# Mutating a nanobody against a bacterial DUF4276 family protein

The target, a bacterial DUF4276 family protein: MVRLLISVEGHSEYKFTNEVIVPHLAEHHGVFAETQNMRGSISIDKIRQKLNSLIHNHDFTTTLYDFYGFKRASGDETKQTLEEKIKQSIKKDQRNKIIPYIQMYEFEALLFSDNEKMAAGLGTQKDWIDAVLSEFYDIEKINNSKETAPSKRIGKHAQYIKTQHAPLILKQIGLANIRSKCQGFDTWLTQLENLSKQI

The starting nanobody (VHH): QVQLVESGGGLVQAGGSLRLSCAASGFTSKIFMMGWYRQAPGKQRELVAAIFAGGGTAYADFVKGRFTISRGNAKNTVYLQMNSLSVEDTAVYYCATKAWTPDGTELYRYWGQGTQVTVSS

The nanobody faces a helical stretch of the target that includes Tyr14, Asn18, Glu19, Pro23 and Ala26, along with strand residues Phe32 and Glu34 and loop residues Met1 and Arg39. Numbering is sequential along each chain and follows no antibody scheme.

All structures and binding outcomes here are computational estimates, and none has been measured. Each round modifies the parent sequence, meaning the best design so far.

## Round 1: G56A

Binder Gly56, in CDR2, only grazes target Glu27. Compared with the parent sequence, does the G56A version bind better?

Yes, predicted binding improves greatly, and this becomes the parent sequence. Ala56 rests against target Pro23 and Glu27, so its methyl group probably fills a small gap beside the helix. Elsewhere, binder Leu107 loses its packing against target Tyr14.

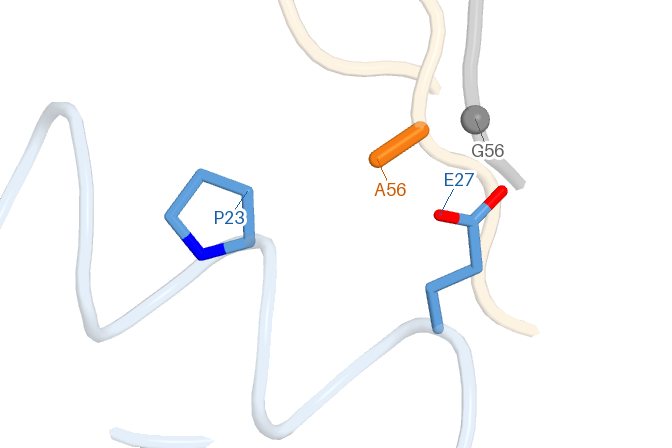
G56A beside target Pro23 and Glu27, with the old residue in gray, the new in orange and the target's in blue. Throughout, dashed lines are the polar contacts of just the one model drawn; the text counts only contacts that most of the models share.

## Round 2: E106N

Binder Glu106, in CDR3, forms a salt bridge with target Arg39. If E106N is made, does binding suffer?

No, it is predicted to hold steady, and the parent sequence stays. Asn106 hydrogen-bonds to Arg39, suggesting that a neutral polar partner serves about as well as a charged one.

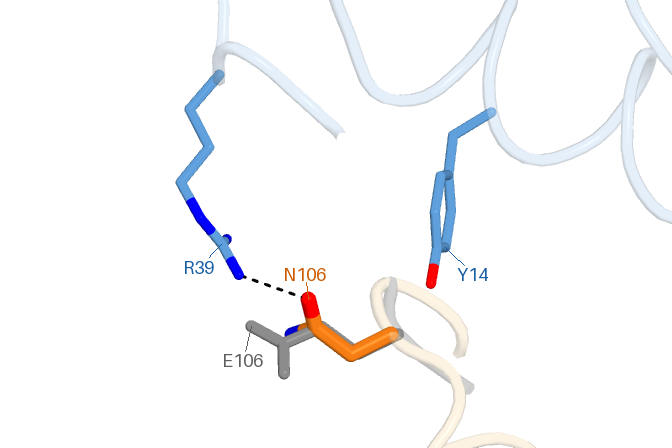
E106N with target Tyr14 and Arg39.

## Round 3: L107I

In CDR3, binder Leu107 lies against target Asn18 and makes a backbone hydrogen bond to Tyr14. Is L107I a help, a hindrance, or neither?

A large hindrance, by prediction, so leucine stays. Ile107 keeps both contacts and adds packing against Tyr14, which leaves the drop unexplained.

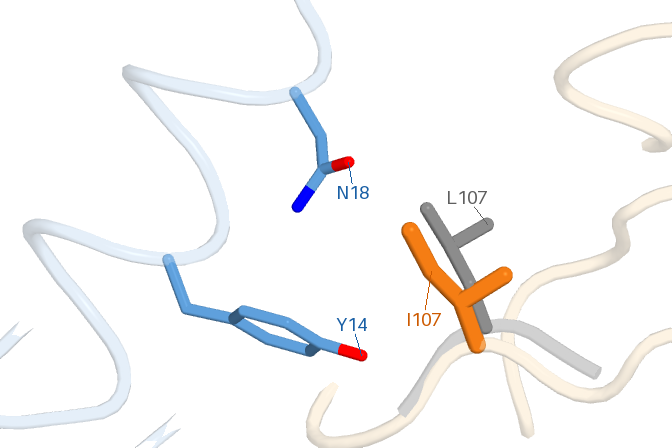
L107I with target Tyr14 and Asn18.

## Round 4: A56S/K98R/T105V/L107E

Binder Ala56 touches target Pro23 and Glu27. In CDR3, Lys98 pairs with target Glu34, Thr105 meets target His11, and Leu107 contacts target Tyr14 and Asn18. Does A56S/K98R/T105V/L107E bind better or worse than the parent sequence?

Worse; modelled binding drops, and the set is discarded. Ser56, Arg98 and Glu107 hydrogen-bond to target Glu27, Asn18 and Tyr14 respectively, while Val105 contacts target His11 and Thr163. These gains may not repay the lost Pro23 packing and Glu34 salt bridge, but no single mutation can be blamed.

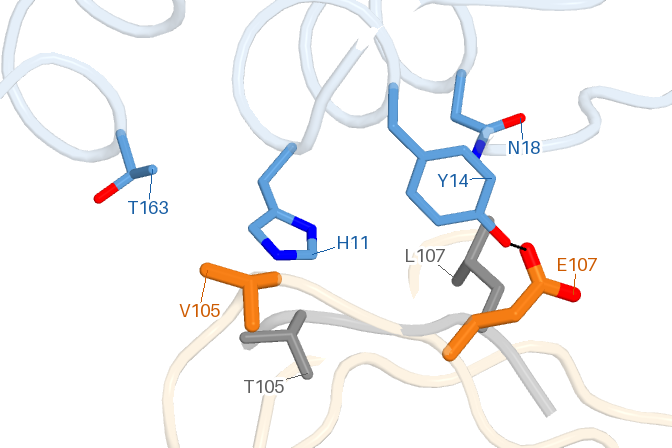
T105V/L107E with target His11, Tyr14, Asn18 and Thr163.

## Round 5: F52V

Binder Phe52, in CDR2, covers target Val22, Pro23 and Ala26. Does the F52V version improve on the parent sequence?

No, predicted binding declines sharply, and Phe52 is kept. The variant cannot be placed reliably on the target. Valine is probably too small to cover this nonpolar patch.

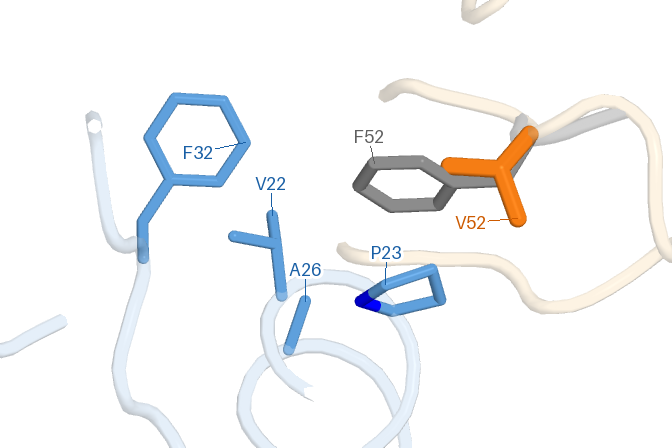
F52V overlaid on the parent's pose, with target Val22, Pro23, Ala26 and Phe32.

## Round 6: T105S

Binder Thr105 leans on target His11. Would binding suffer with T105S?

Yes, it is expected to suffer badly, so threonine remains. No dependable bound arrangement emerges. Serine lacks only a methyl group, which may support the His11 contact or the shape of CDR3.

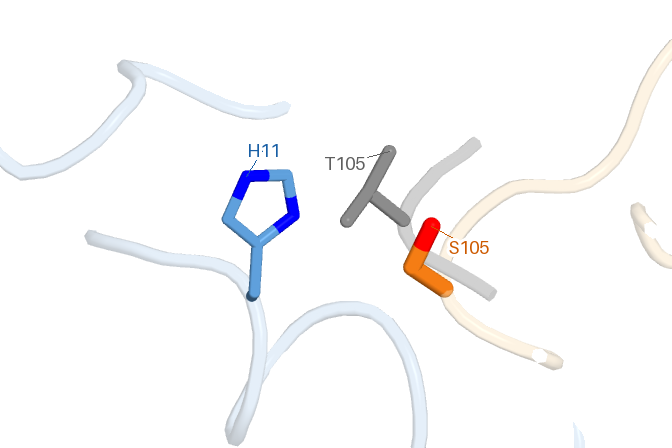
T105S with target His11.

## Round 7: F32L/R109E

The binder's own Phe32, in CDR1, touches target Asn18, while Arg109 in CDR3 forms a salt bridge with target Glu34. What is the verdict on F32L/R109E: help, hindrance, or neither?

A help to predicted binding, and both mutations enter the parent sequence. Leu32 reaches target Asn18 and Glu19, and binder Trp100 gains a hydrogen bond to Glu19. These gains may outweigh placing Glu109 near the like-charged Glu34, although this round does not separate the two mutations.

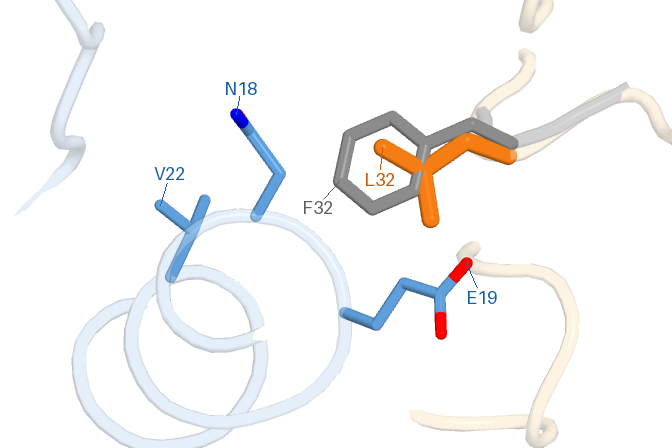
Binder F32L with target Asn18, Glu19 and Val22.

## Round 8: A50K/A58L/Y59R/L107A

In CDR2, Ala50 and Tyr59 skim target Phe32 and Met1 respectively, and Ala58 sits against target Ala26. Binder Leu107 meets target Asn18. Is A50K/A58L/Y59R/L107A a better or worse binder than the parent sequence?

Far worse in the prediction, and it is set aside. Without a trustworthy pose, the cause is uncertain. Crowding from larger side chains at binder positions 50 and 58 is plausible, as is the loss of Leu107.

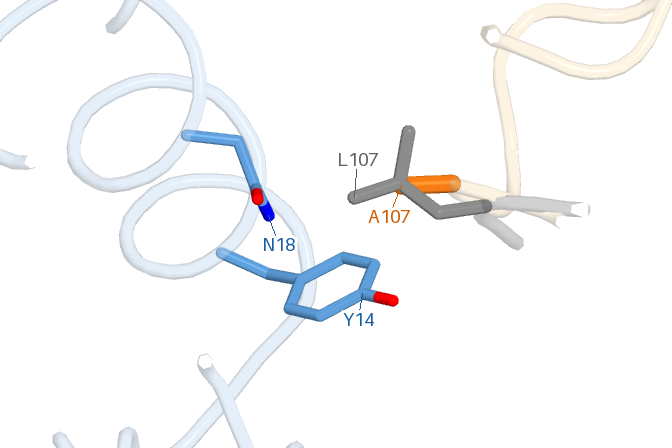
L107A with target Tyr14 and Asn18.

## Round 9: F52M/Y59Q/E106F/L107F

Binder Phe52 covers the patch around target Pro23, and binder Tyr59 brushes target Met1. In CDR3, Glu106 and Leu107 engage target Arg39 and Asn18. Does F52M/Y59Q/E106F/L107F improve binding?

No, computed binding falls steeply, and the parent sequence stands. No convincing complex is found. Binder positions 52 and 107 are both sensitive when mutated alone, making them likely contributors.

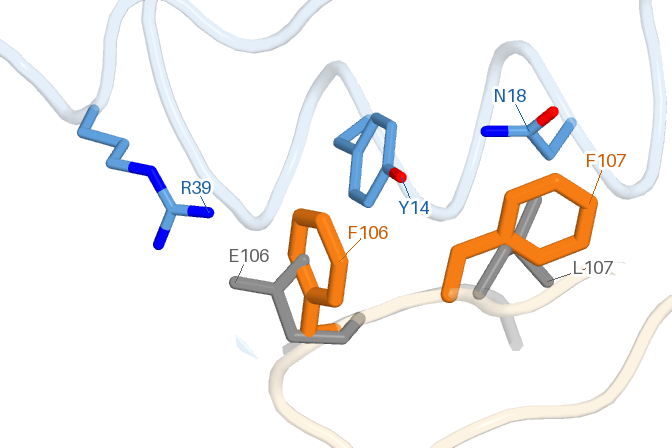
E106F/L107F overlaid on the parent's pose, with target Tyr14, Asn18 and Arg39.

## Round 10: M33F/T105R

Binder Met33, in CDR1, presses against target Phe32, while binder Thr105 now lightly touches target His11 and Tyr14. If M33F/T105R is made, does binding suffer?

Yes, predicted binding suffers greatly, and neither mutation is kept. The nanobody sits differently, with Phe33 against target Met1, Arg3 and Phe32, and Arg105 lacking a stable partner. Either larger side chain may fit the original arrangement poorly.

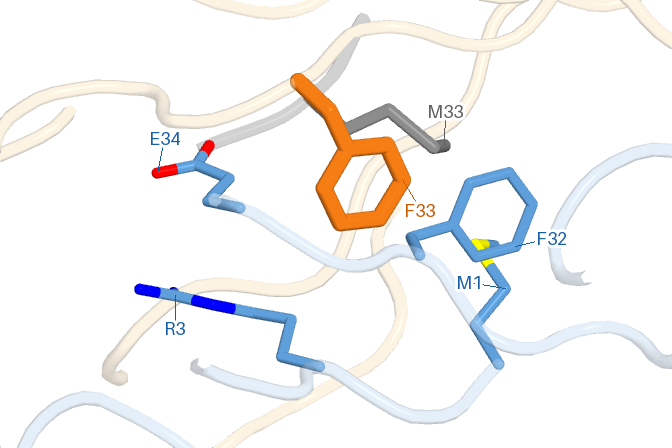
M33F with target Met1, Arg3, Phe32 and Glu34, the parent overlaid on the variant's pose.

## Round 11: S29G/L32N/A53S/E109R

Binder Ser29 (CDR1) and Ala53 (CDR2) have no consistent target contact. Binder Leu32 touches target Asn18 and Glu19, and binder Glu109 lies near target Glu34. Does S29G/L32N/A53S/E109R help, hinder, or do neither?

It helps predicted binding and becomes the parent sequence. Asn32 hydrogen-bonds to Glu19 and the backbone of Asn18, and Arg109 restores the Glu34 salt bridge. Ser53 grazes Glu19, Gly29 stays unengaged, and binder Lys30 is no longer close to target Lys171. Better polar matching is a plausible reason, though the credit belongs to the whole set.

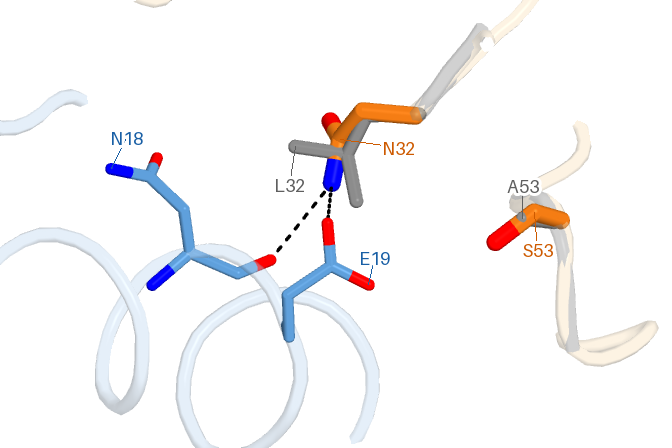
L32N/A53S with target Asn18 and Glu19.

## Round 12: F52M/E106Y/L107W/R109Y

Binder Phe52 spans target Val22, Pro23, Ala26 and Phe32, and binder Leu107 meets target Tyr14 and Asn18. Binder Glu106 and Arg109 pair with target Arg39 and Glu34. Does F52M/E106Y/L107W/R109Y bind better or worse?

Much worse, as modelled, so the parent sequence is unchanged. The variant has no reliable placement. Altering two sensitive packing residues while removing two salt-bridging charges probably costs too much.

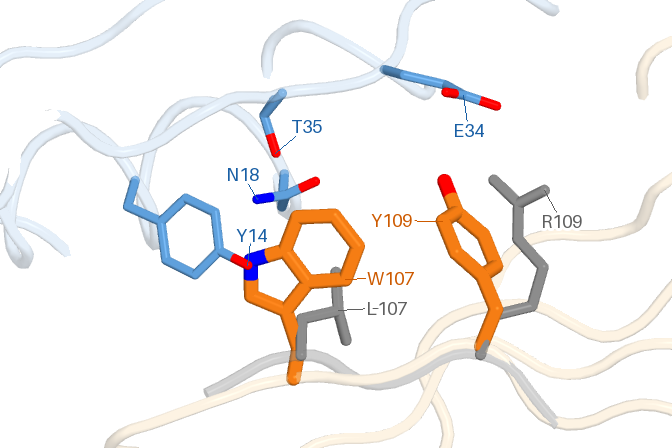
L107W/R109Y overlaid on the parent's pose, with target Tyr14, Asn18, Glu34 and Thr35.

## Round 13: S53D/G55R

In CDR2, Ser53 and Gly55 make glancing contact with target Glu19 and Glu27 respectively. Does the S53D/G55R version bind better than the parent sequence?

No, predicted binding declines, and the pair is dropped. Asp53 brings negative charge near Glu19, Arg55 hardly engages Glu27, and binder Lys30 again approaches target Lys171. Repulsion may outweigh a new backbone hydrogen bond from binder Thr57 to Glu27.

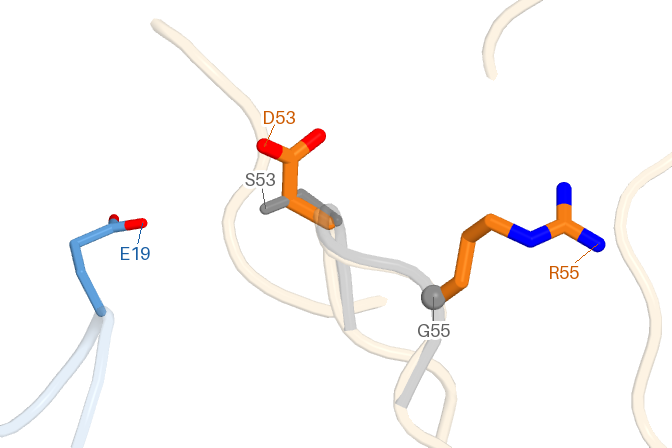
S53D/G55R with target Glu19.

## Round 14: F52W

Binder Phe52 lies across target Val22, Pro23, Ala26 and Phe32. Would F52W make binding suffer?

No, computed binding holds steady, and Phe52 stays. Trp52 covers the same residues, suggesting that either aromatic ring suits this patch. Binder Thr57 gains a backbone hydrogen bond to target Glu27, while binder Met33 loses its packing against target Phe32.

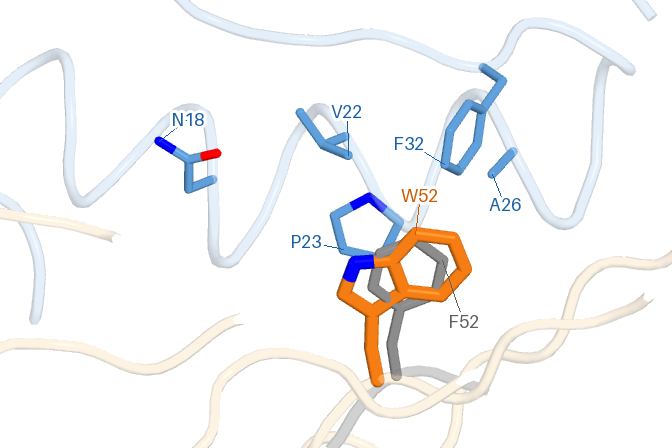
F52W with target Asn18, Val22, Pro23, Ala26 and Phe32.

## Round 15: G104D

Binder Gly104, in CDR3, just reaches target Lys15. Is G104D a help, a hindrance, or neither?

Neither, really, in the prediction, so glycine remains. Asp104 forms a salt bridge with Lys15 and a backbone hydrogen bond to target His11. The cost of stripping water from the charges may cancel the gain.

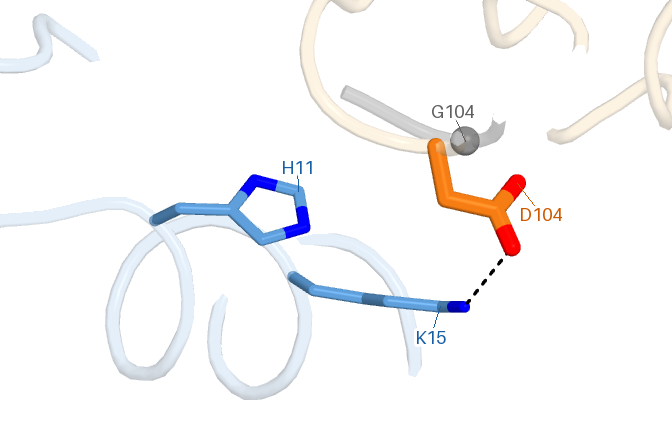
G104D with target His11 and Lys15.

## Round 16: G104D/R109E

Binder Gly104 skims target Lys15, and binder Arg109 pairs with target Glu34. Does G104D/R109E bind better or worse than the parent sequence?

Neither; predicted binding is about the same, and the parent sequence is retained. Asp104 again pairs with Lys15, while Glu109 has no lasting target contact. Since G104D alone is also neutral, the Arg109 salt bridge appears dispensable here.

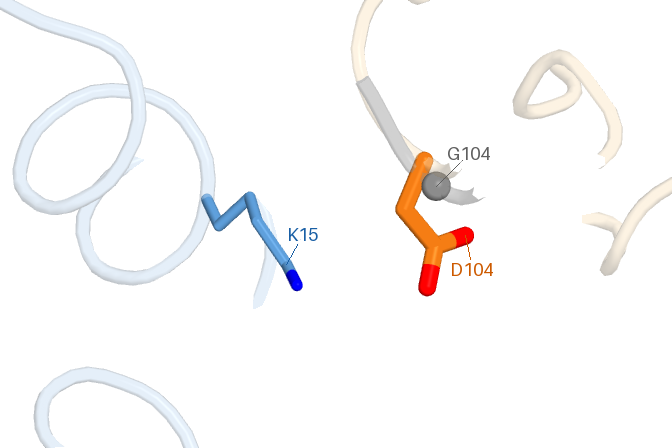
G104D with target Lys15.

## The best design and what this target wants

The best design comes from round 11 and is predicted to bind far better than the start. It carries S29G/F32N/A53S/G56A, and its interface is modelled with confidence.

Its sequence: QVQLVESGGGLVQAGGSLRLSCAASGFTGKINMMGWYRQAPGKQRELVAAIFSGGATAYADFVKGRFTISRGNAKNTVYLQMNSLSVEDTAVYYCATKAWTPDGTELYRYWGQGTQVTVSS

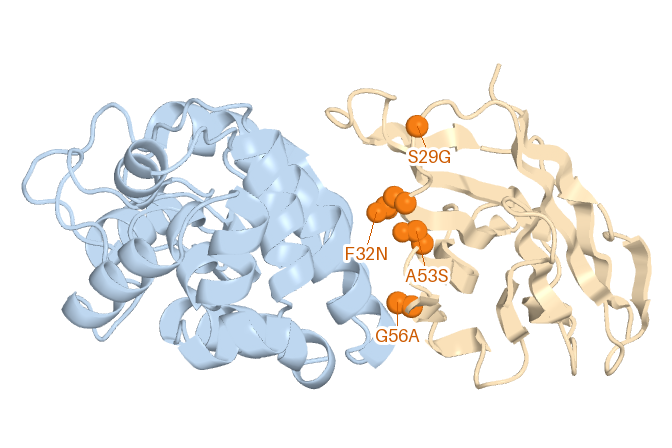
The whole final complex, with the target in pale blue, the binder in pale orange and side chains that differ from the start as orange spheres.

The predictions favor close nonpolar packing around target Val22, Pro23 and Ala26, supplied by an aromatic ring at binder position 52 and alanine at 56. Binder Ala58 adjoins them, while Met33 and framework Leu47 cover target Phe32.

Along the rest of the helical stretch, they favor keeping binder Thr105 by target His11 and binder Leu107 against target Tyr14 and Asn18. Binder Asn32 and Trp100 both hydrogen-bond to target Glu19, though neither is tested alone. The salt bridges look more negotiable, since removing one at binder position 106 or 109, or adding one at 104, changes little.

The predictions argue against a small side chain at binder position 52, and against even the conservative T105S and L107I. With less certainty, because the mutations come in groups, they also disfavor an acid at 53 and extra bulk at 33, 50 or 58.